# Fitting antibody side chains to a Pseudomonas lipoprotein

How can an antibody grip a surface where charged side chains, hydrophobic groups and exposed backbone lie side by side? This site on a Pseudomonas lipoprotein mixes all three across its loops and strands, and any polar group the binder covers needs compensation for the water it loses.

Target sequence: MLKNIVAVIAFACAPAWAAKTPEPFTGIDYSGRYECNGKDSHIGAFKGVVDMQLNAKQSTGKYGAYSFILTLEDKSRYDGFAAATSDILAVYFAHTDPALKDYGIGVAQLVPTPEGKASFIKYYYGPEYEGGGHGMEHCVRS

Starting antibody Fv: VH: QVQLVQSGAEVKKPGASVKVSCKASGYGSTKDVAHWVRQAPGQGLEWMGYIITQKGITKYNEKFKGKATMTSDTSASTAYMELSSLRSDDTAVYYCARILPDSMGAFGYWGQGTTVTVSS VL: DIVMTQSPSTLSASVGDRVTITCKASQSVGLSLAWYQQKPGKAPKLLISDANTLQSGVPSRFSGSGSGTEFTLTISSLQPDDFATYFCQQNLESPPTFGQGTKLEIK

In silico complex, binder last:
Amino acid sequence: MLKNIVAVIAFACAPAWAAKTPEPFTGIDYSGRYECNGKDSHIGAFKGVVDMQLNAKQSTGKYGAYSFILTLEDKSRYDGFAAATSDILAVYFAHTDPALKDYGIGVAQLVPTPEGKASFIKYYYGPEYEGGGHGMEHCVRS
Amino acid sequence: QVQLVQSGAEVKKPGASVKVSCKASGYGSTKDVAHWVRQAPGQGLEWMGYIITQKGITKYNEKFKGKATMTSDTSASTAYMELSSLRSDDTAVYYCARILPDSMGAFGYWGQGTTVTVSS
Amino acid sequence: DIVMTQSPSTLSASVGDRVTITCKASQSVGLSLAWYQQKPGKAPKLLISDANTLQSGVPSRFSGSGSGTEFTLTISSLQPDDFATYFCQQNLESPPTFGQGTKLEIK
């Protein structure tokens, strides 16, 4: 009797945040393939493709978690991750060859095109590659 | 701050090859992308491509694939461009250049140019 | 490739004149346009980036304007040092492409 009462009291003392089930993702799903045009501080104008895929297990409420893969015309690949709100995207990316030290972060504005397609304009910063660099990308979902 | 010094003028016969060098000096001079730009006599400028000098990664304008080969020697802070199977219409001044970072695609630094003359 | 077309091909002017040079793109390049000055036997010198951003050390009599497909380089009061050939360049898309040049000659 006393052990059961103590167990009930211990359960009642559990912090509310510890017992809470994560809210399911209810935001806009930005998964897809994006055609990108960018300008880089070292190479100038470039084209690429971004593949983003929602990670539903890591997404909750309005916040989306994504895998992020950028492939350039020369077949260079950058793997990474993104986190999004309804209108802001934060990105990490790194070249698949870590010896290049070609990695960085970006911040993007998520906006629809006039046709209603998902798109973003991203500023990125790479702190080490070729003495540091930056760029801008405009990506539109196909 | 960055200075780009190119190799001297070359006179070649058709069918020969030529290798132009571009040595960078100044702070950070070994760690950038070397672009190559051509100017035929009395003509405009044509972008030929770039080399990422520390890694040897290249991109060519399709027009010059098979004609130009870009290489680098990071220990010497030097980029190279070799032109093969020279023809008379390869006669031009060849520049190396670097993008001014804040311009995002404009060339702020230029070598003095290397004149290549192809004649019989 | 984006074709850049300059006009006029040759411009004769006197010291003190206001001169304009135009550059047209075969498709929109937004503001991704640069202007260069080149003197005989010399490399090009960057004057203006992003259509209207004057480079450090370039005299304020130089200015750029335009967006999309049409751009103008203006010299408000021509000086002897300004007689040269001028090129525009788009940098929105690879390959970057240049106009054919405008030769500014002394009258």

All structures and binding effects here are computed, so experiments might tell a different story. Numbering is sequential along each chain, with antibody residues marked heavy or light. Each mutant is built from and compared with the incumbent, the best design so far.

## Heavy p.Gln54His + p.Lys55Tyr + light p.Asn91Tyr + p.Leu92Glu

Relative to the start, would these mutations be expected to raise or lower binding?

Prediction: Raise it, most likely, and this mutant becomes the incumbent.

In CDR-H2, heavy Lys55 rests against target Leu100. Tyrosine keeps that contact, hydrogen-bonds to the same residue's backbone and reaches target Tyr129, while heavy His54 loosens contact with target Glu130. In CDR-L3, light Tyr91 gives up a hydrogen bond to target Lys39, but light Glu92 forms a salt bridge with it. The gains plausibly outweigh the losses, though no mutation can be credited alone.

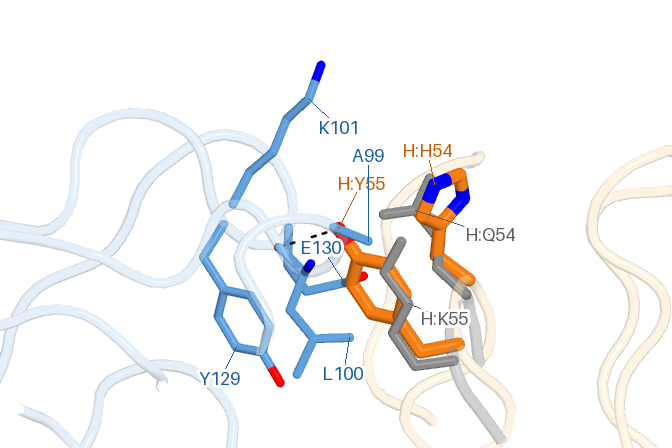
Heavy p.Lys55Tyr + p.Gln54His near target Leu100, Tyr129 and Glu130, with old side chains gray, new ones orange and target residues blue. Only one of the repeated predictions is pictured each time, with dashes for its possible hydrogen bonds; the text counts only contacts that most of the models share.

## Heavy p.Lys31Gly + p.Met104Gln

Would this pair be worth keeping?

Prediction: No, modelled binding declines sharply.

In the incumbent, heavy Lys31 touches target Glu130, and heavy Met104 in CDR-H3 lies against two target stretches, Lys39 to Ser41 and His134 to Met136. The mutant cannot be placed reliably. Removing one side chain and making the other polar may undermine that packing.

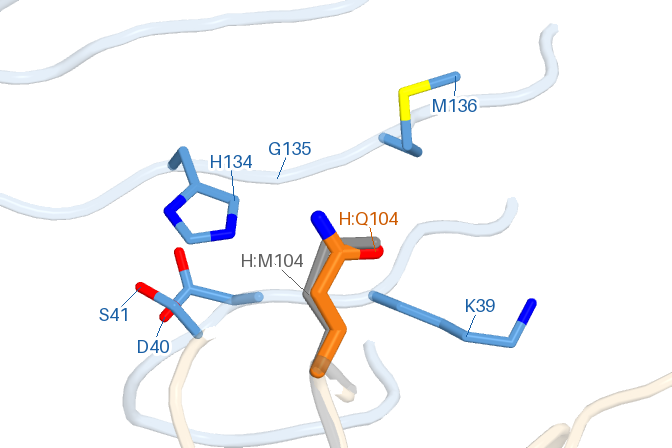
Heavy p.Met104Gln beside target Lys39 to Ser41 and His134 to Met136.

## Heavy p.Lys31Arg + p.Thr53Val + p.Met104Phe + light p.Glu92Leu

Does this combination damage binding?

Prediction: It does; binding is expected to suffer.

Heavy Phe104 retains most of methionine's neighbours but misses target Met136, and light Leu92 cannot form the salt bridge to target Lys39. Heavy Arg31 only grazes target Glu130, while heavy position 53 makes no lasting contact either way. Several losses could share the blame.

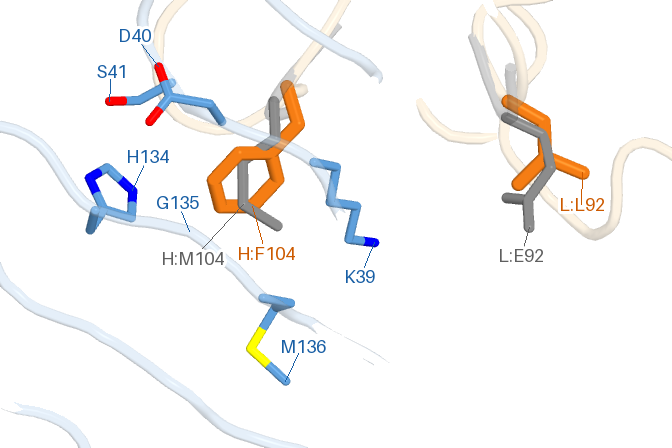
Heavy p.Met104Phe + light p.Glu92Leu near target Lys39, His134 and Met136.

## Heavy p.Ile52Phe + light p.Ser94Pro

Should these mutations strengthen or weaken binding?

Prediction: Weaken it, most likely.

Heavy Phe52 adds target Ile43 to existing contacts with Tyr129 and Glu130. Light Pro94 lies along target Ala45 to Lys47, where serine only brushes Ala45. These gains do not explain the decline, although heavy Pro101 does lose its backbone hydrogen bond to target His134.

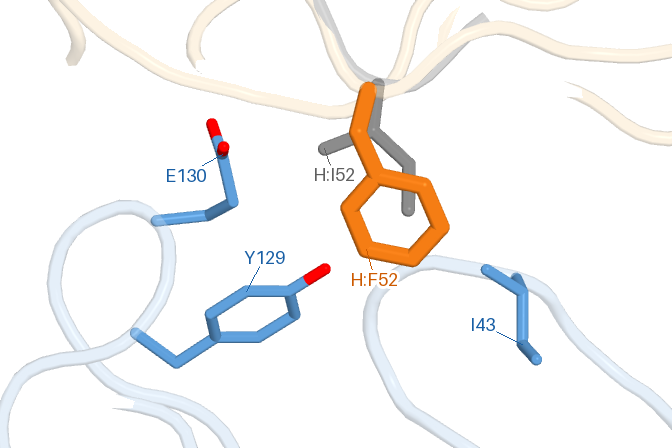
Heavy p.Ile52Phe among target Ile43, Tyr129 and Glu130.

## Heavy p.Ile57Trp + p.Met104His

If adopted, would these mutations earn their place?

Prediction: No, computed binding falls steeply.

Heavy Ile57 sits against target Leu100 in the incumbent, and tryptophan may be too bulky there. Histidine puts a rigid, polar ring in place of flexible heavy Met104. Without a dependable pose, both explanations remain conjecture.

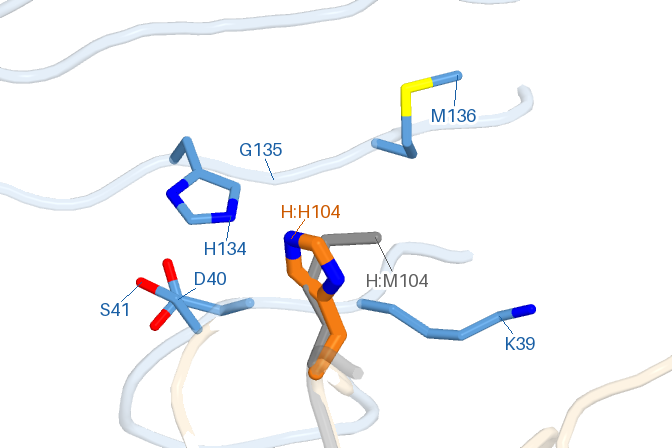
Heavy p.Met104His beside target Lys39 to Ser41 and His134 to Met136.

## Heavy p.Asp32Lys + p.Tyr50Val + light p.Glu93Ile + p.Ser94Trp

Does this set harm binding?

Prediction: It does; modelled binding suffers badly.

The mutant's placement is uncertain, leaving only the old contacts as clues. Shrinking heavy Tyr50 may uncover target Ile43, and heavy Asp32, which has a backbone hydrogen bond to target Glu130, reverses charge. Light positions 93 and 94 turn hydrophobic where they previously just skim the target around Ala45.

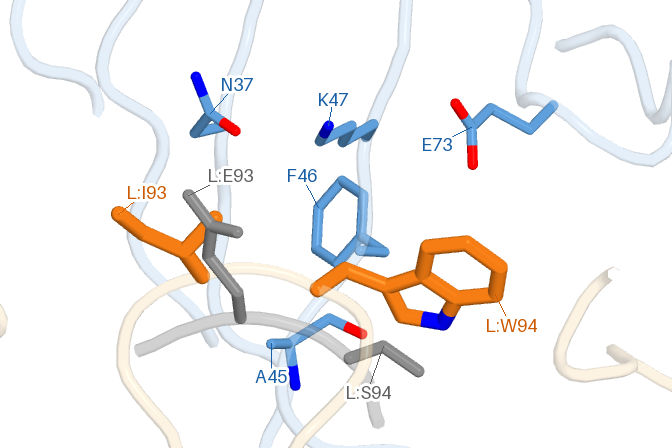
Light p.Ser94Trp + p.Glu93Ile near target Ala45, Phe46 and Lys47.

## Heavy p.Tyr55Phe + p.Ile99Val + p.Gly105Tyr + light p.Tyr91Phe

Against the incumbent, would binding rise or fall?

Prediction: Fall, most likely, and a long way.

No trustworthy pose emerges. Heavy Phe55 lacks the hydroxyl that presumably bonds to the backbone of target Leu100, and heavy Val99 offers target Ile43 less surface. Heavy Tyr105 may crowd target Gly44, while light position 91 has little contact to lose.

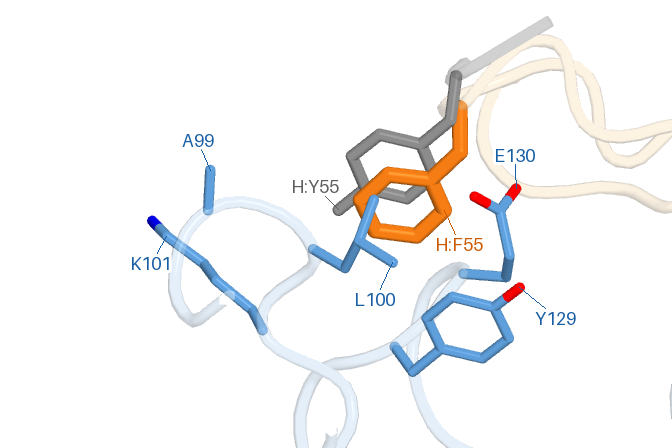
Heavy p.Tyr55Phe, overlaid on the incumbent's pose, near target Leu100 and Tyr129.

## Heavy p.Asp32His + p.Asp102Glu

Would these substitutions be worth keeping?

Prediction: Yes, computed binding improves, and both are carried forward.

Heavy His32 in CDR-H1 preserves the backbone hydrogen bond to target Glu130, and heavy Glu102, like aspartate, scarcely reaches target His134. The unchanged contacts do not explain the gain. One possibility is reduced repulsion once a negative charge leaves the neighbourhood of target Glu130.

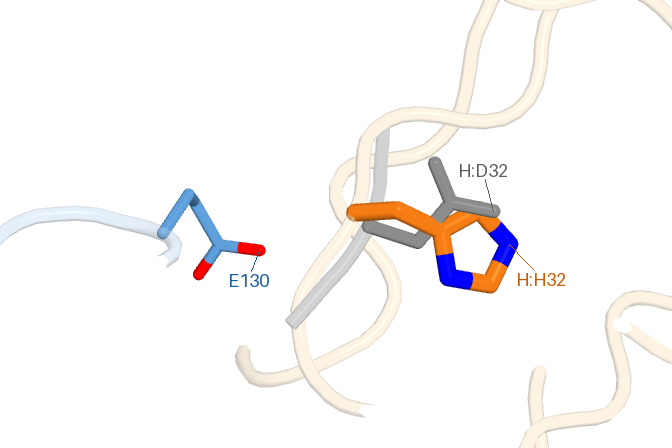
Heavy p.Asp32His beside target Glu130.

## Heavy p.Ile99Gln + p.Met104His + light p.Tyr91Asp + p.Glu93Phe

Do these mutations impair binding?

Prediction: They do; the expected loss is large.

Heavy Ile99, which touches target Ile43, and heavy Met104 both become polar, whereas the light mutations alter only glancing contacts. Weaker hydrophobic packing by CDR-H3 is a reasonable guess, but the modelled complex is too uncertain to confirm it.

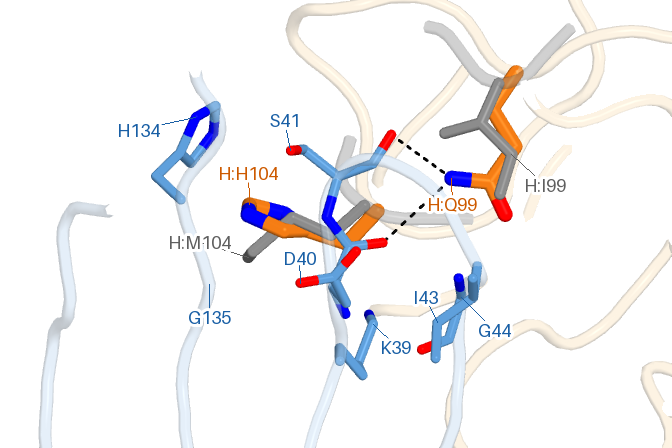
Heavy p.Met104His + p.Ile99Gln near target Lys39 to Ser41, Ile43 and His134.

## Heavy p.Lys59His + p.Met104Asn

Would this pair be expected to raise or lower binding?

Prediction: Lower it greatly, most likely.

Heavy position 59 stays in marginal contact with target Glu73. Heavy Asn104 hydrogen-bonds to target His134 and the backbone of Lys39 and Ser41, but surrenders packing along His134 to Met136. The new bonds may merely replace bonds to water, leaving the lost packing uncompensated.

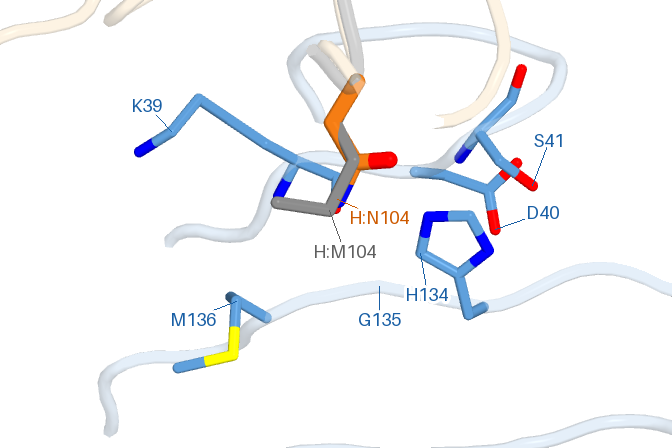
Heavy p.Met104Asn beside target Lys39, Ser41 and His134.

## Heavy p.His32Tyr + p.Met104Phe

Are these aromatic replacements worth adopting?

Prediction: No, modelled binding drops sharply.

Heavy Tyr32 keeps the backbone bond to target Glu130. Heavy Phe104 again misses target Met136, and heavy Pro101 loses its backbone bond to target His134. The broad ring may shift CDR-H3, though its effect is not isolated.

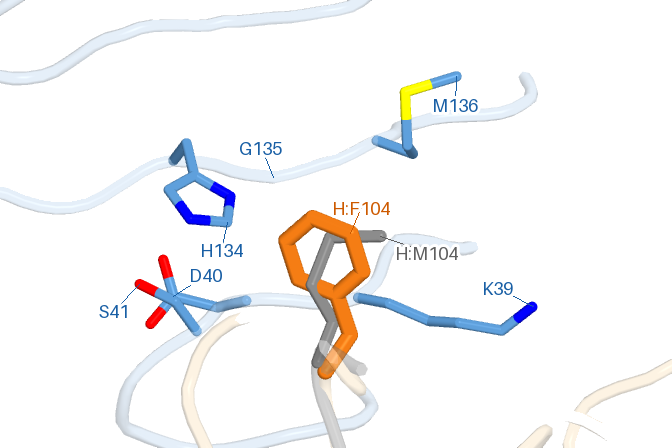
Heavy p.Met104Phe beside target Lys39 to Ser41 and His134 to Met136.

## Heavy p.His32Tyr + p.Tyr55Lys + p.Met104Phe + light p.Thr53Ile

Does the same pair damage binding when these other mutations join it?

Prediction: It doesn't; computed binding is about level, and the incumbent stays.

Target Met136 remains out of reach. Heavy Lys55, however, trades tyrosine's hydrogen bond for a salt bridge with target Asp102. Because light position 53 has no stable contact before or after, that bridge is the likelier source of compensation.

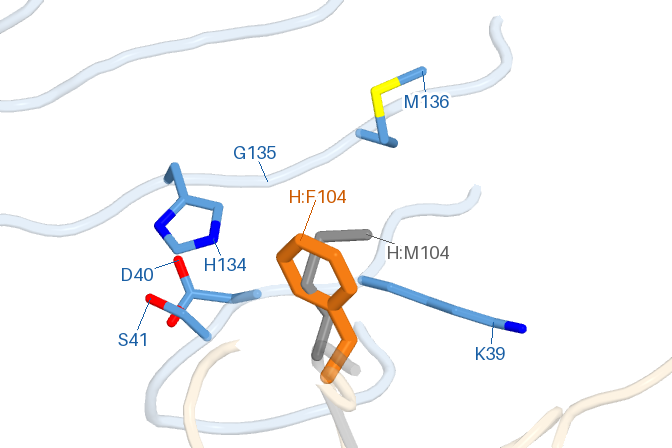
Heavy p.Met104Phe in this mutant, near target Lys39, His134 and Met136.

## Heavy p.Tyr55His + p.Leu100Asp + p.Met104Glu + light p.Glu92Leu

Should binding go up or down with this set?

Prediction: Down, most likely, by a wide margin.

The mutant has no reliable placement. Heavy Glu104 would bring negative charge beside target Asp40, and heavy Asp100 adds more at a position without steady target contact. Light Leu92 forfeits the bridge to target Lys39, and heavy His55 may fall short of the backbone of target Leu100.

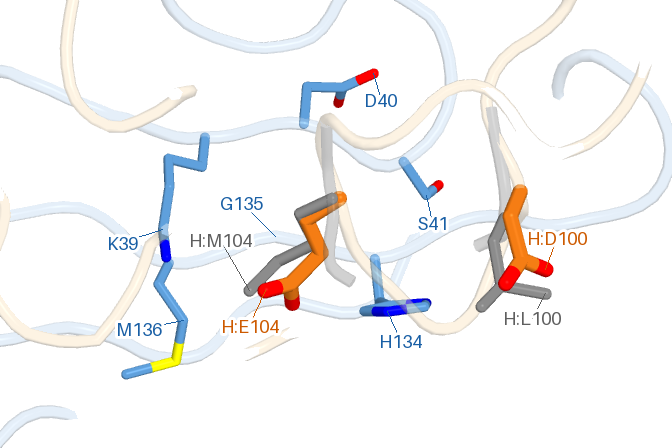
Heavy p.Met104Glu + p.Leu100Asp with target Lys39, Asp40 and His134.

## Heavy p.His54Asn + p.Met104Leu + light p.Glu92Met + p.Ser94Arg

Would this combination be worth keeping?

Prediction: Yes, expected binding improves, making this mutant the incumbent.

Heavy Leu104 preserves all of methionine's contacts, including target Met136. Heavy Asn54 turns a faint contact with target Glu130 into a hydrogen bond, and light Arg94 bonds to the backbone of target Ala45. Together these appear to outweigh the salt bridge to target Lys39 that light Met92 gives up.

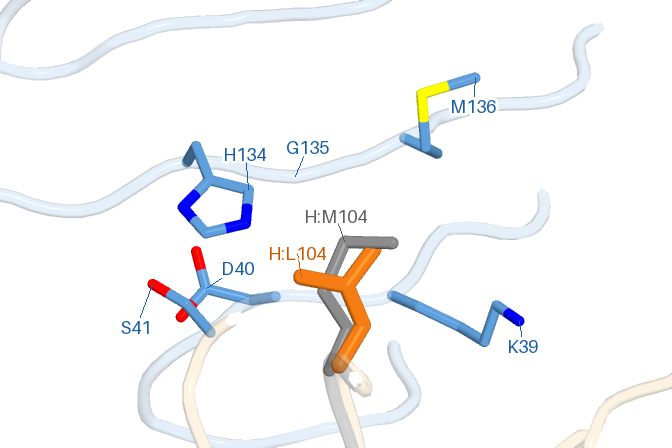
Heavy p.Met104Leu beside target Lys39 to Ser41 and His134 to Met136.

## What this target asks of a binder

That mutant is the best overall and is predicted to bind far better than the start. It carries heavy p.Asp32His + p.Gln54Asn + p.Lys55Tyr + p.Asp102Glu + p.Met104Leu + light p.Asn91Tyr + p.Leu92Met + p.Ser94Arg.

Its sequence: VH: QVQLVQSGAEVKKPGASVKVSCKASGYGSTKHVAHWVRQAPGQGLEWMGYIITNYGITKYNEKFKGKATMTSDTSASTAYMELSSLRSDDTAVYYCARILPESLGAFGYWGQGTTVTVSS VL: DIVMTQSPSTLSASVGDRVTITCKASQSVGLSLAWYQQKPGKAPKLLISDANTLQSGVPSRFSGSGSGTEFTLTISSLQPDDFATYFCQQYMERPPTFGQGTKLEIK

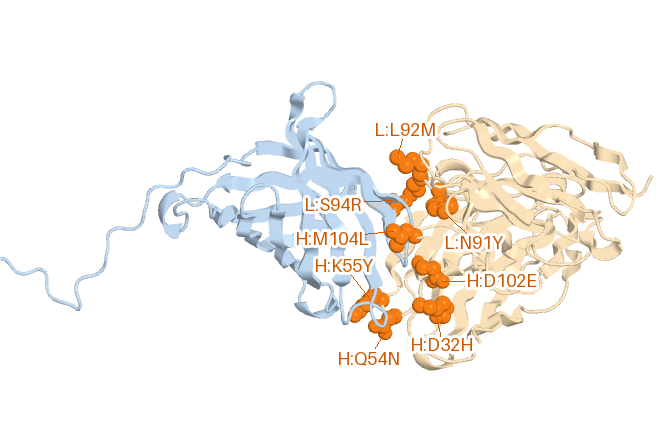
The whole final complex, with the target pale blue, the binder pale orange and side chains that differ from the start as orange spheres.

The predictions favor hydrophobic packing supported by hydrogen bonds, often to backbone. Heavy Val33, His35, Tyr50 and Ile99 surround target Ile43, while heavy Ile52, Tyr55 and Ile57 cover target Tyr129 and Leu100. Lysine may be an alternative at heavy position 55. Heavy His32 and Asn54 bond to target Glu130, heavy Pro101 to target His134, light Ser32 to target Lys39 and light Arg94 to target Ala45.

At heavy position 104, the predictions favor a nonpolar, nonaromatic side chain, leucine or methionine, that reaches target Met136. They disfavor polar or charged residues there, and phenylalanine at best breaks even. Mutants that shrink the side chains around target Ile43 or make them polar also fare poorly, although each of these preferences is inferred from mutations made in combination.